Redesigning a nanobody against a DUF2087 domain

A surface that mixes acidic, basic and nonpolar side chains poses an awkward problem: a binder must cover the greasy parts without stranding charges that water previously stabilized. Such a site, built from helices and loops, was presented by a DUF2087 domain-containing protein from Streptomycetaceae. All structures and outcomes here came from computational prediction, and none was tested in the laboratory.

The target sequence was: MSENAATGPRAVTALFPRGRLTAIPRKTARREQVLVHLSETLFERDRDYSEREVNEALLTVHDDFSALRRHLVIGGHLSRTRDGSSYRRGK

The starting binder, a nanobody (VHH), was: DVQLVESGGGVVQPGGSLRLSCVASGYDLRSLAMGWYRQAPGKEREKVAHILGRSFTDYADSAKGRFTISRDESKNTVYLQMNSLRPEDTAAYYCRAYQPVLRESYWGQGTLVTVSS

Here is the predicted structure of the unmutated complex.
Amino acid sequence: MSENAATGPRAVTALFPRGRLTAIPRKTARREQVLVHLSETLFERDRDYSEREVNEALLTVHDDFSALRRHLVIGGHLSRTRDGSSYRRGK
Amino acid sequence: DVQLVESGGGVVQPGGSLRLSCVASGYDLRSLAMGWYRQAPGKEREKVAHILGRSFTDYADSAKGRFTISRDESKNTVYLQMNSLRPEDTAAYYCRAYQPVLRESYWGQGTLVTVSS
């Protein structure tokens, strides 16, 4: 157990007071921690989601769900069809 | 923190309908995944339905097509509409609130549903 005791659920959950993210982190490493946590807790592997479903899940965490969705796709945590009709867990 | 109170259970004949309600207090439901579970005597508690946000729903196979979960944020209430009830639906039904990103759960005390003639 290395640095992950500090990056375990409690460490990253400090970024979600009362279950919501107050701001999307500007620092890349901290933002990646948030994105990994969101992908693990909100989306199952081997399941397809509509864009509406993704948006509704992200809205429970942060009002700017489209920014979060964009980061999740760019970072490879979600993948989507070219027309945006279906999303799934990526890497 | 979160207190959940279920209601709407009762005795109904096969083919009948009931609507269960779960009123939440002490927390904003906006950030919670809400769900219904049930436990029949001698059986394990099992998922019936979940809802996240307004319309992201998931149902157990046994509930699909017959049960509908919904929420009314203005009343801090989650509903389970149960149609075409069968004797095997007889169970205590529990409301669950789950905060996914914090991995925290809260449970109600349950409401009993009995389906028999």

Residues were numbered sequentially along each chain, without an antibody numbering scheme. Mutations were made only in the nanobody, across its binding loops CDR1, CDR2 and CDR3. Each mutant was built from and compared with the working design, the best so far.

The first mutant, F56->E + T57->E, was predicted to impair binding. In CDR2, F56 had rested against target R47, Y49 and A57. E56 formed a salt bridge with target R47, but the new E57 found no steady partner, and binder L52 lost its hold on target A57 and T60. One ion pair apparently could not repay the lost packing.

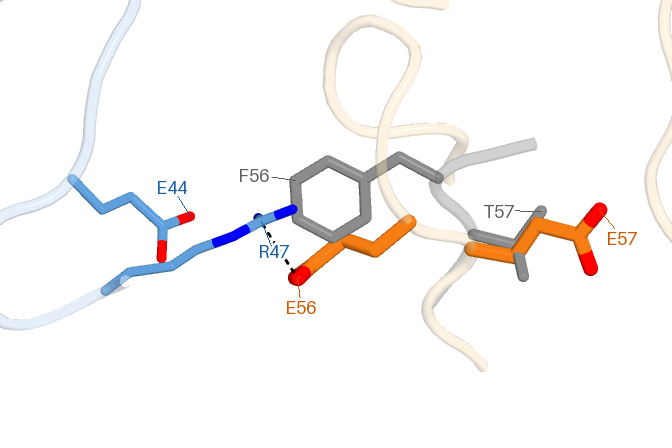
F56->E + T57->E near target E44 and R47, with the old binder laid onto the new pose, old side chains gray, new ones orange and target residues blue. Here and below, any dashes link polar atoms that lie close in one sampled model; the text goes by what most predictions agree on, which may be fewer bonds.

L52->H + P100->V left predicted binding about the same. H52 kept target T60 but lost A57. In CDR3, V100 met target T41 where proline had met L42, and binder V101 gained target V61. These exchanges may have balanced, and the starting design was kept.

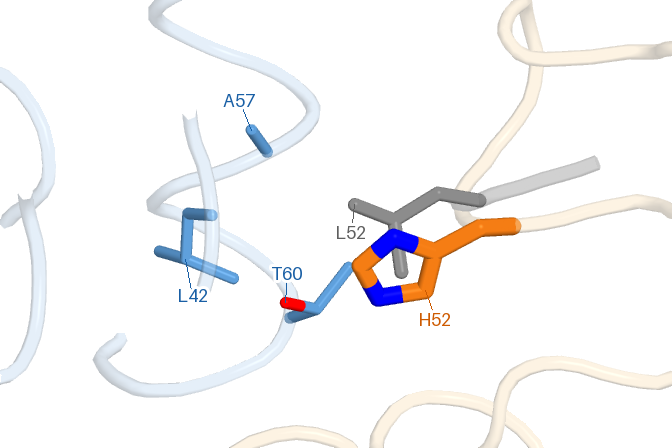
L52->H with target L42, A57 and T60.

L52->F + S55->G was predicted to weaken binding. F52 retained target A57 but not T60. S55 had made backbone and side-chain hydrogen bonds with target E56, and glycine, which has no hydroxyl, preserved neither. That loss plausibly outweighed a new contact between binder R103 and target T41.

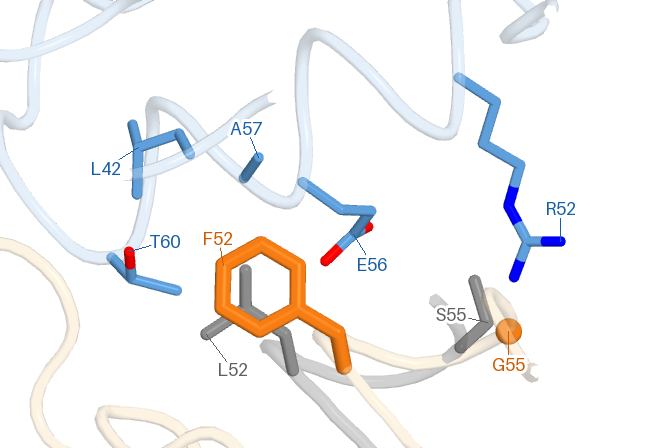
L52->F + S55->G with target L42, R52, E56, A57 and T60.

For R30->T + D58->T + Q99->A, the prediction was impaired binding. Removing CDR1's R30 took a positive charge away from target R20, and position 58 only brushed target R47 before and after. A99, however, lost the glutamine's contact with target G19, a possible cost even though binder V101 gained target V61.

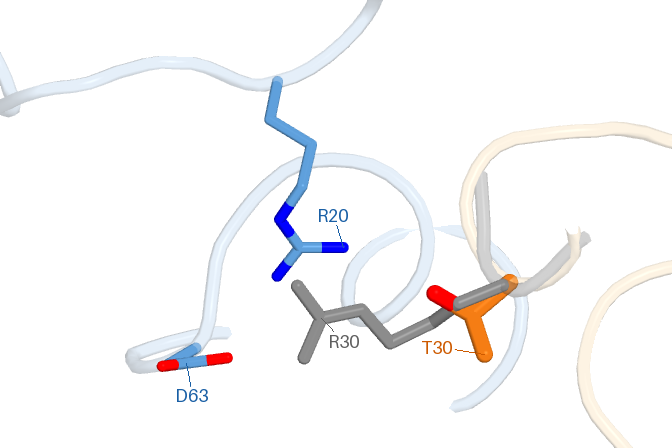
R30->T with target R20 and D63.

Q99->N + V101->T was predicted to impair binding severely. No reliable complex emerged, so the new contacts were unknown. Q99 had covered target G19, while V101 had nestled against target F16, G19 and H37, with a backbone hydrogen bond to H37. Threonine has valine's shape, but its hydroxyl may have suited those largely nonpolar surroundings poorly.

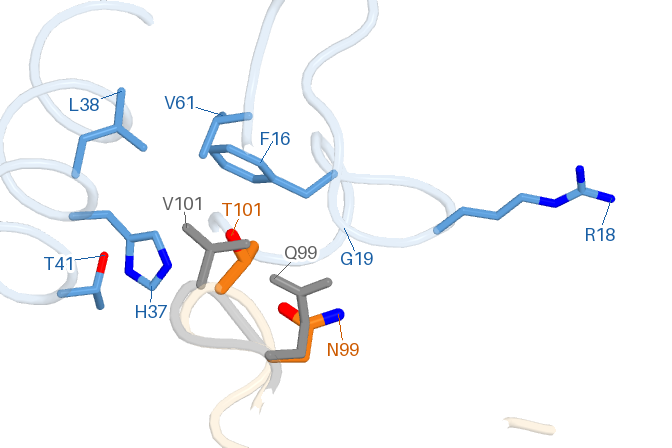
Q99->N + V101->T with target F16, G19, H37 and V61 among the residues drawn.

R30->E + L52->I + R54->N lowered predicted affinity. E30 found no lasting partner, I52 lost target T60, and N54 lacked the arginine's backbone hydrogen bond to target E56. Binder F56 also left target R47. A new salt bridge from binder D28 to target R18 seemingly did not offset the loosening of CDR2.

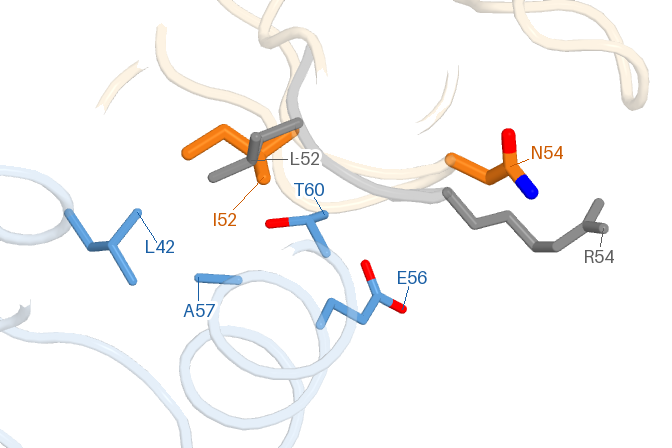
L52->I + R54->N with target L42, E56, A57 and T60.

R30->I + R54->A + R103->A was also predicted to impair binding. I30 merely grazed target R20 and T60, A54 lost the backbone bond to target E56, and A103 gave up faint contacts with target H37, E40 and T41. Once more, removing the like charge beside target R20 brought no net benefit.

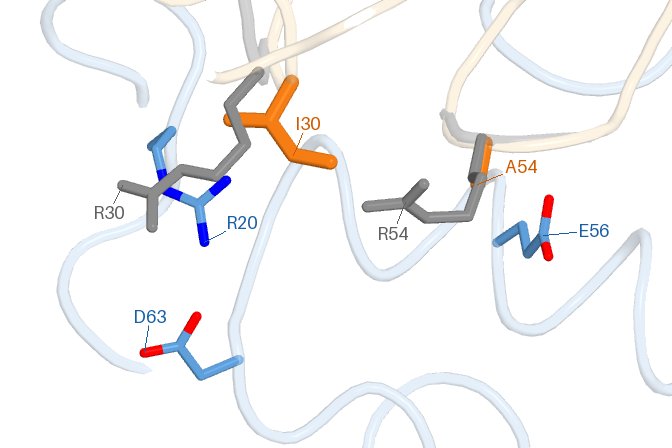
R30->I + R54->A with target R20, E56 and D63.

With S31->N + F56->H + P100->W, predicted binding fell sharply, and the nanobody could not be placed reliably. S31 had sat lightly by target R18, G19, R20 and T60. Histidine made the packing residue at 56 more polar, and tryptophan may have been too large for proline's place against target L42.

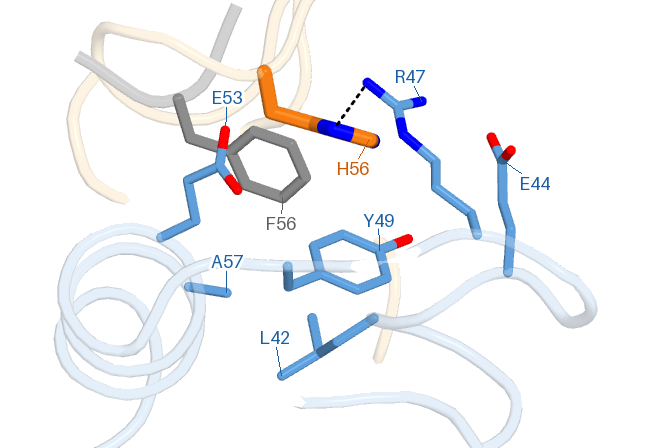
F56->H with target R47, Y49, E53 and A57 among the residues drawn.

F56->R + Q99->D was predicted to impair binding greatly, leaving the pose uncertain. Charges replaced both the ring against target R47, Y49 and A57 and the neutral amide against target G19. This mutant alone could not show which mattered more.

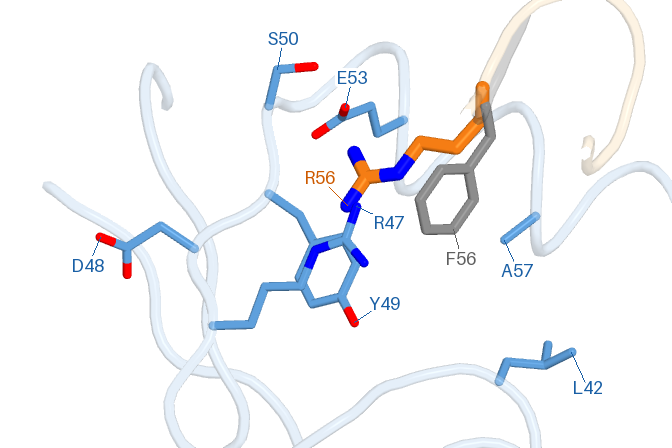
F56->R laid onto the earlier design's pose, with target residues including R47, Y49 and E53.

T57->Y + P100->R + V101->L brought a large predicted loss of binding and no dependable pose. T57 had hardly reached target R47, so the CDR3 changes were likelier causes: a charge where proline had met target L42, and a longer side chain where valine had fitted against target F16, G19 and H37.

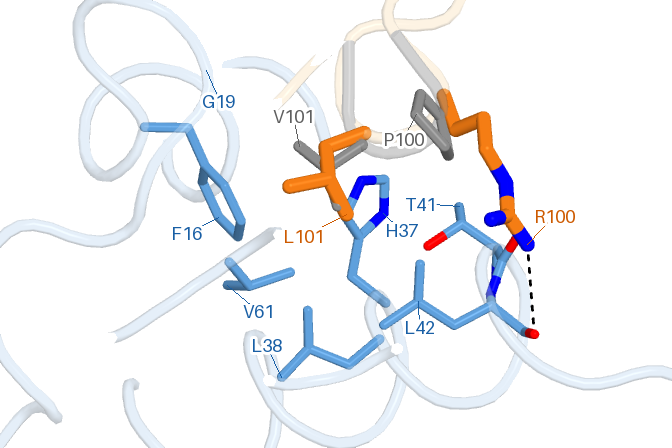
P100->R + V101->L with target residues including F16, H37, T41 and L42.

Y27->F + V101->R + R103->L was predicted to impair binding just as broadly, with a large drop and no trustworthy arrangement. Y27 had lain against target R18, and R103 had made only glancing contacts. Putting a long, charged side chain in valine's place beside target F16 seemed the most disruptive change.

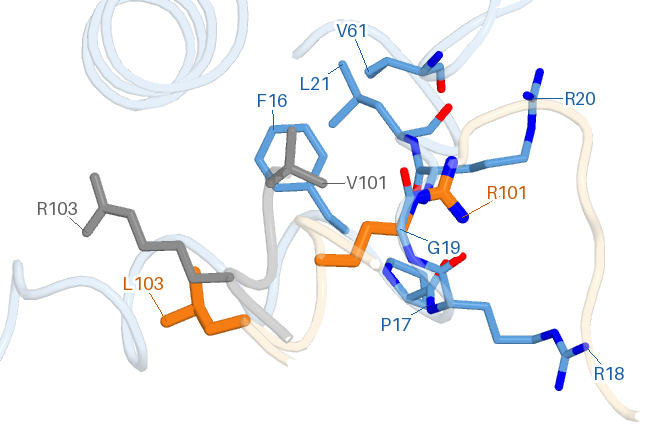
V101->R + R103->L laid onto the earlier design's pose, with target residues including F16, G19 and V61.

Under R30->N + Q99->H, modelled binding became far weaker and the pose unresolved. R30 had been near target R20, and Q99 against target G19. Every replacement of glutamine had now accompanied a loss, suggesting that its length and neutral amide suited this loop, although it was never changed alone.

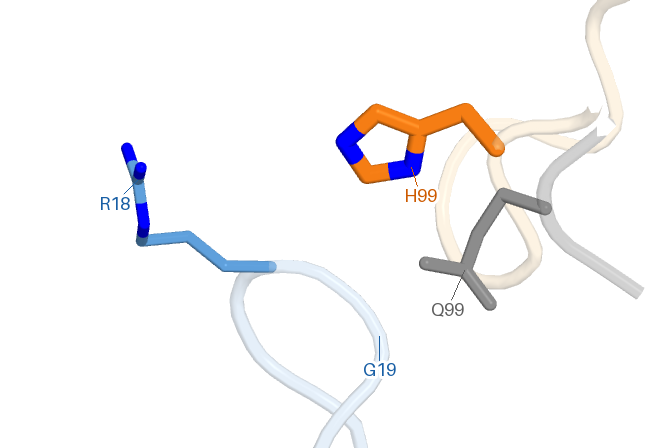
Q99->H laid onto the earlier design's pose, with target R18 and G19.

S31->T + F56->R was predicted to improve binding and became the working design. T31, one methyl group larger, turned a faint touch into packing against target R20. R56 lay along target Y49 and E53 and hydrogen-bonded to the backbone of L42, despite the nearby positive charge of target R47. Binder V101 gained target V61. Arginine was therefore tolerable at 56, which cast suspicion on Q99->D in the earlier pairing.

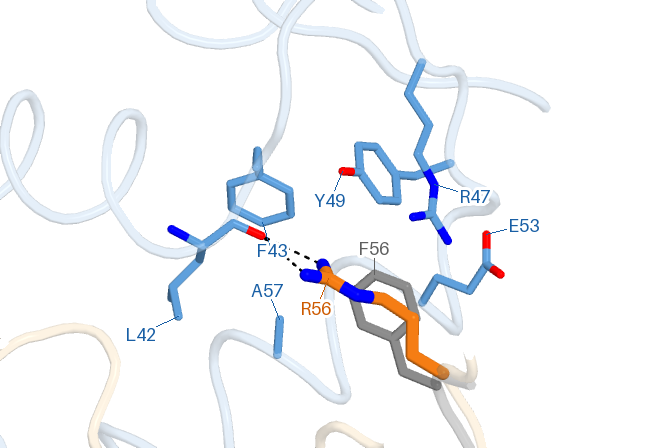
F56->R with target residues including L42, R47, Y49 and E53.

R56->F + P100->A + S105->D was predicted to impair binding. The restored phenylalanine met only target E53, losing Y49 and the bond to L42. Proline had been touching target T41 and L42, but the smaller A100 reached only T41. Position 105 stayed clear of the target. Both losses around target L42 may have counted, despite a new hydrogen bond from binder S55 to target R52.

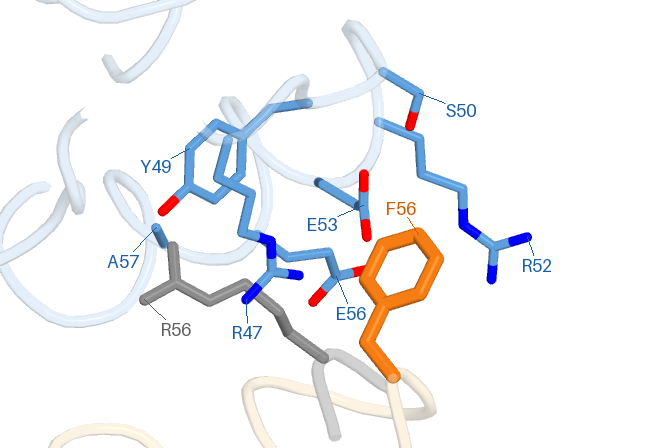
R56->F with target residues including R47, Y49, E53 and A57.

R56->M + R103->I reduced predicted binding. M56 lost the hydrogen bond to target L42 but spread across target F43, Y49, E53 and A57. R103 had formed a salt bridge with target E40 in the working design, whereas I103 only skimmed target P9 and H37. Binder Q99 also left target G19, so the damage may have lain mainly in CDR3.

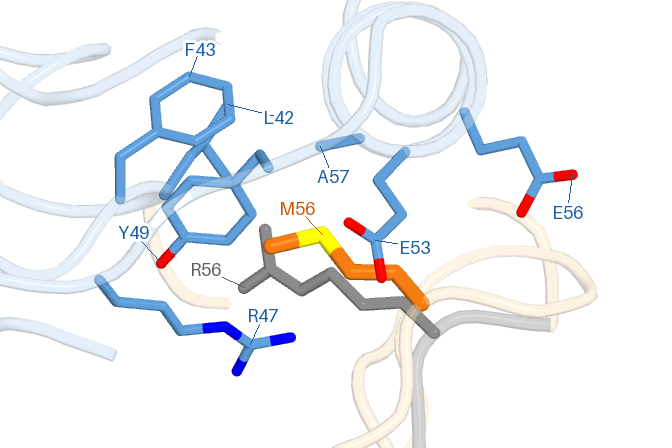
R56->M with target residues including F43, Y49, E53 and A57.

R56->I + D58->E made little difference to predicted binding and was not kept. I56 traded arginine's hydrogen bond for packing against target E53, E56 and A57, while the longer E58 approached the like-charged target E44. Binder V101 gained packing with target H37 as L102 lost target T13. Position 56 apparently could manage without a charge.

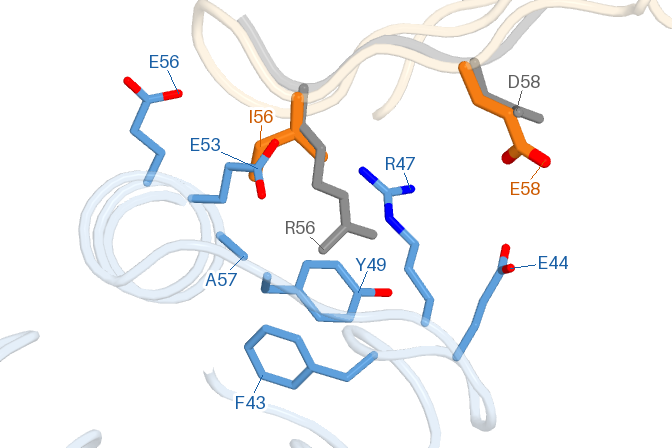
R56->I + D58->E with target residues including E44, E53, E56 and A57.

R54->E + Y98->R + P100->L was predicted to improve binding, and all three mutations were carried forward. R54 had by then only grazed target E56. E54 formed a salt bridge with target R52 and a backbone hydrogen bond to E56, though it sat near that residue's negative charge. L100 offered a nonpolar partner to target L42 while giving up T41, and position 98 made no steady contact either way. The salt bridge was a plausible, though not isolated, source of the gain.

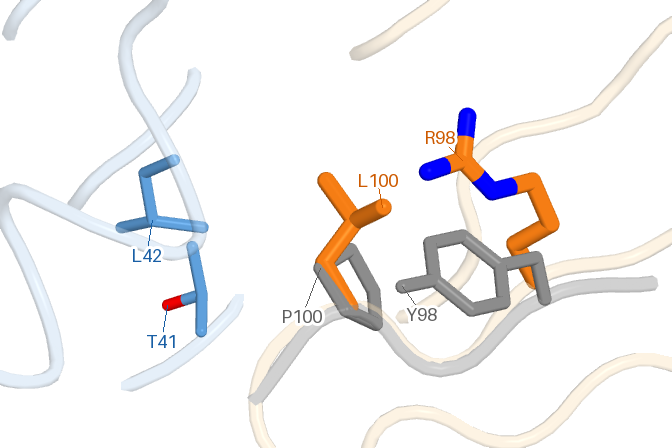
Y98->R + P100->L with target T41 and L42.

R56->M + S105->D raised predicted affinity and became the working design. M56 gave up target Y49 and the bond to L42, but leaned on target E53, made a backbone hydrogen bond to target E56, and removed the like charge near target R47. D105 had no lasting contact. Both mutations had appeared in losing mutants, so context mattered. Unlike the earlier methionine mutant, this one retained binder R103.

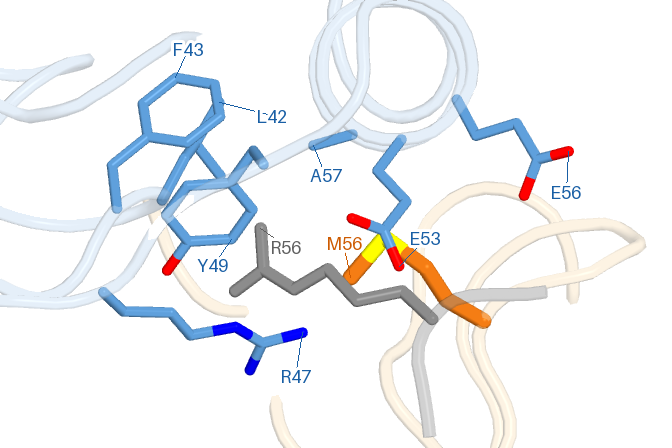
R56->M with target residues including R47, Y49, E53 and E56.

E54->Y + S55->R + R103->D was predicted to impair binding severely. Y54 made a backbone bond to target E56 but lost the salt bridge with R52. R55 replaced serine's hydrogen bonds to target R52 and E56 with a positive charge pressed against R52. D103 lost both the salt bridge with target E40 and the contact with T41. Charge matching thus appeared to break down in both loops.

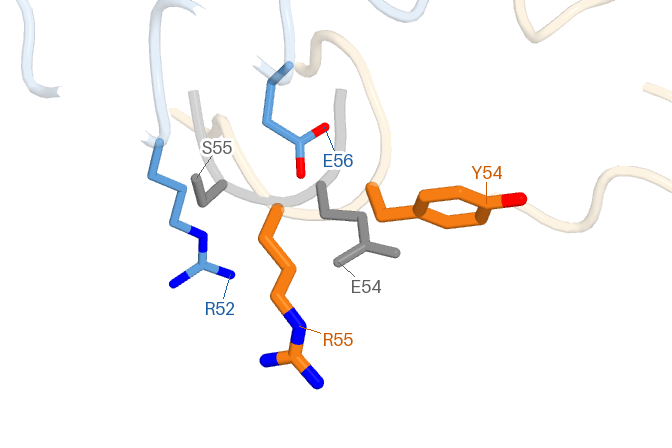
E54->Y + S55->R with target R52 and E56.

The best design overall carried S31->T + R54->E + F56->M + Y98->R + P100->L + S105->D. It was predicted to bind far better than the start, with a confidently modelled interface.

Its sequence was: DVQLVESGGGVVQPGGSLRLSCVASGYDLRTLAMGWYRQAPGKEREKVAHILGESMTDYADSAKGRFTISRDESKNTVYLQMNSLRPEDTAAYYCRARQLVLREDYWGQGTLVTVSS

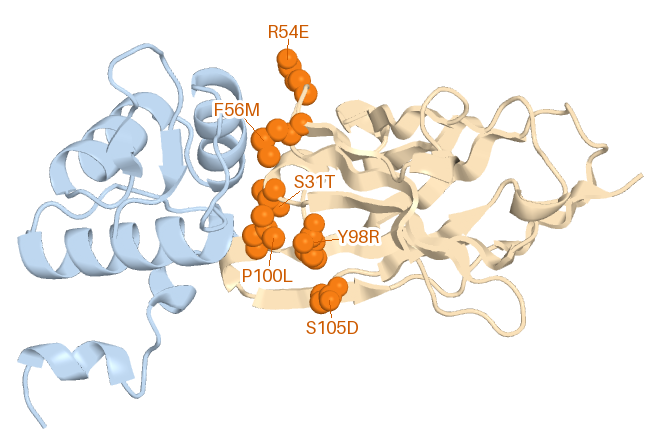
The final complex, with the target pale blue, the binder pale orange and side chains that differ from the start as orange spheres.

The predictions favored a largely nonpolar CDR3 tip. Binder V101 sat among target F16, G19, L42 and V61 and bonded through its backbone to H37, L100 met target L42, and L102 covered target T13, R18 and G19. Beside them, neutral Q99 lay against target G19 and positive R103 paired with target E40. In CDR1, T31 and Y27 rested against target R20 and R18, with a backbone bond from binder G26 to R18.

In CDR2, the predictions favored an acid at 54 facing target R52, a small hydroxyl at 55 bonding to target R52 and E56, and leucine at 52 against target A57 and T60. Position 56 was more permissive, ending with methionine against target E53. The contacts did not explain any contribution from R98 or D105.

Because mutations always came in groups, the cautions were inferences. The predictions argued against replacing binder Q99, V101 or R103, removing the hydroxyl at 55, or putting tryptophan or arginine at 100. Nor did they reward replacing binder R30, despite its closeness to target R20. They favored adding matched charges and modest packing while preserving the existing fit.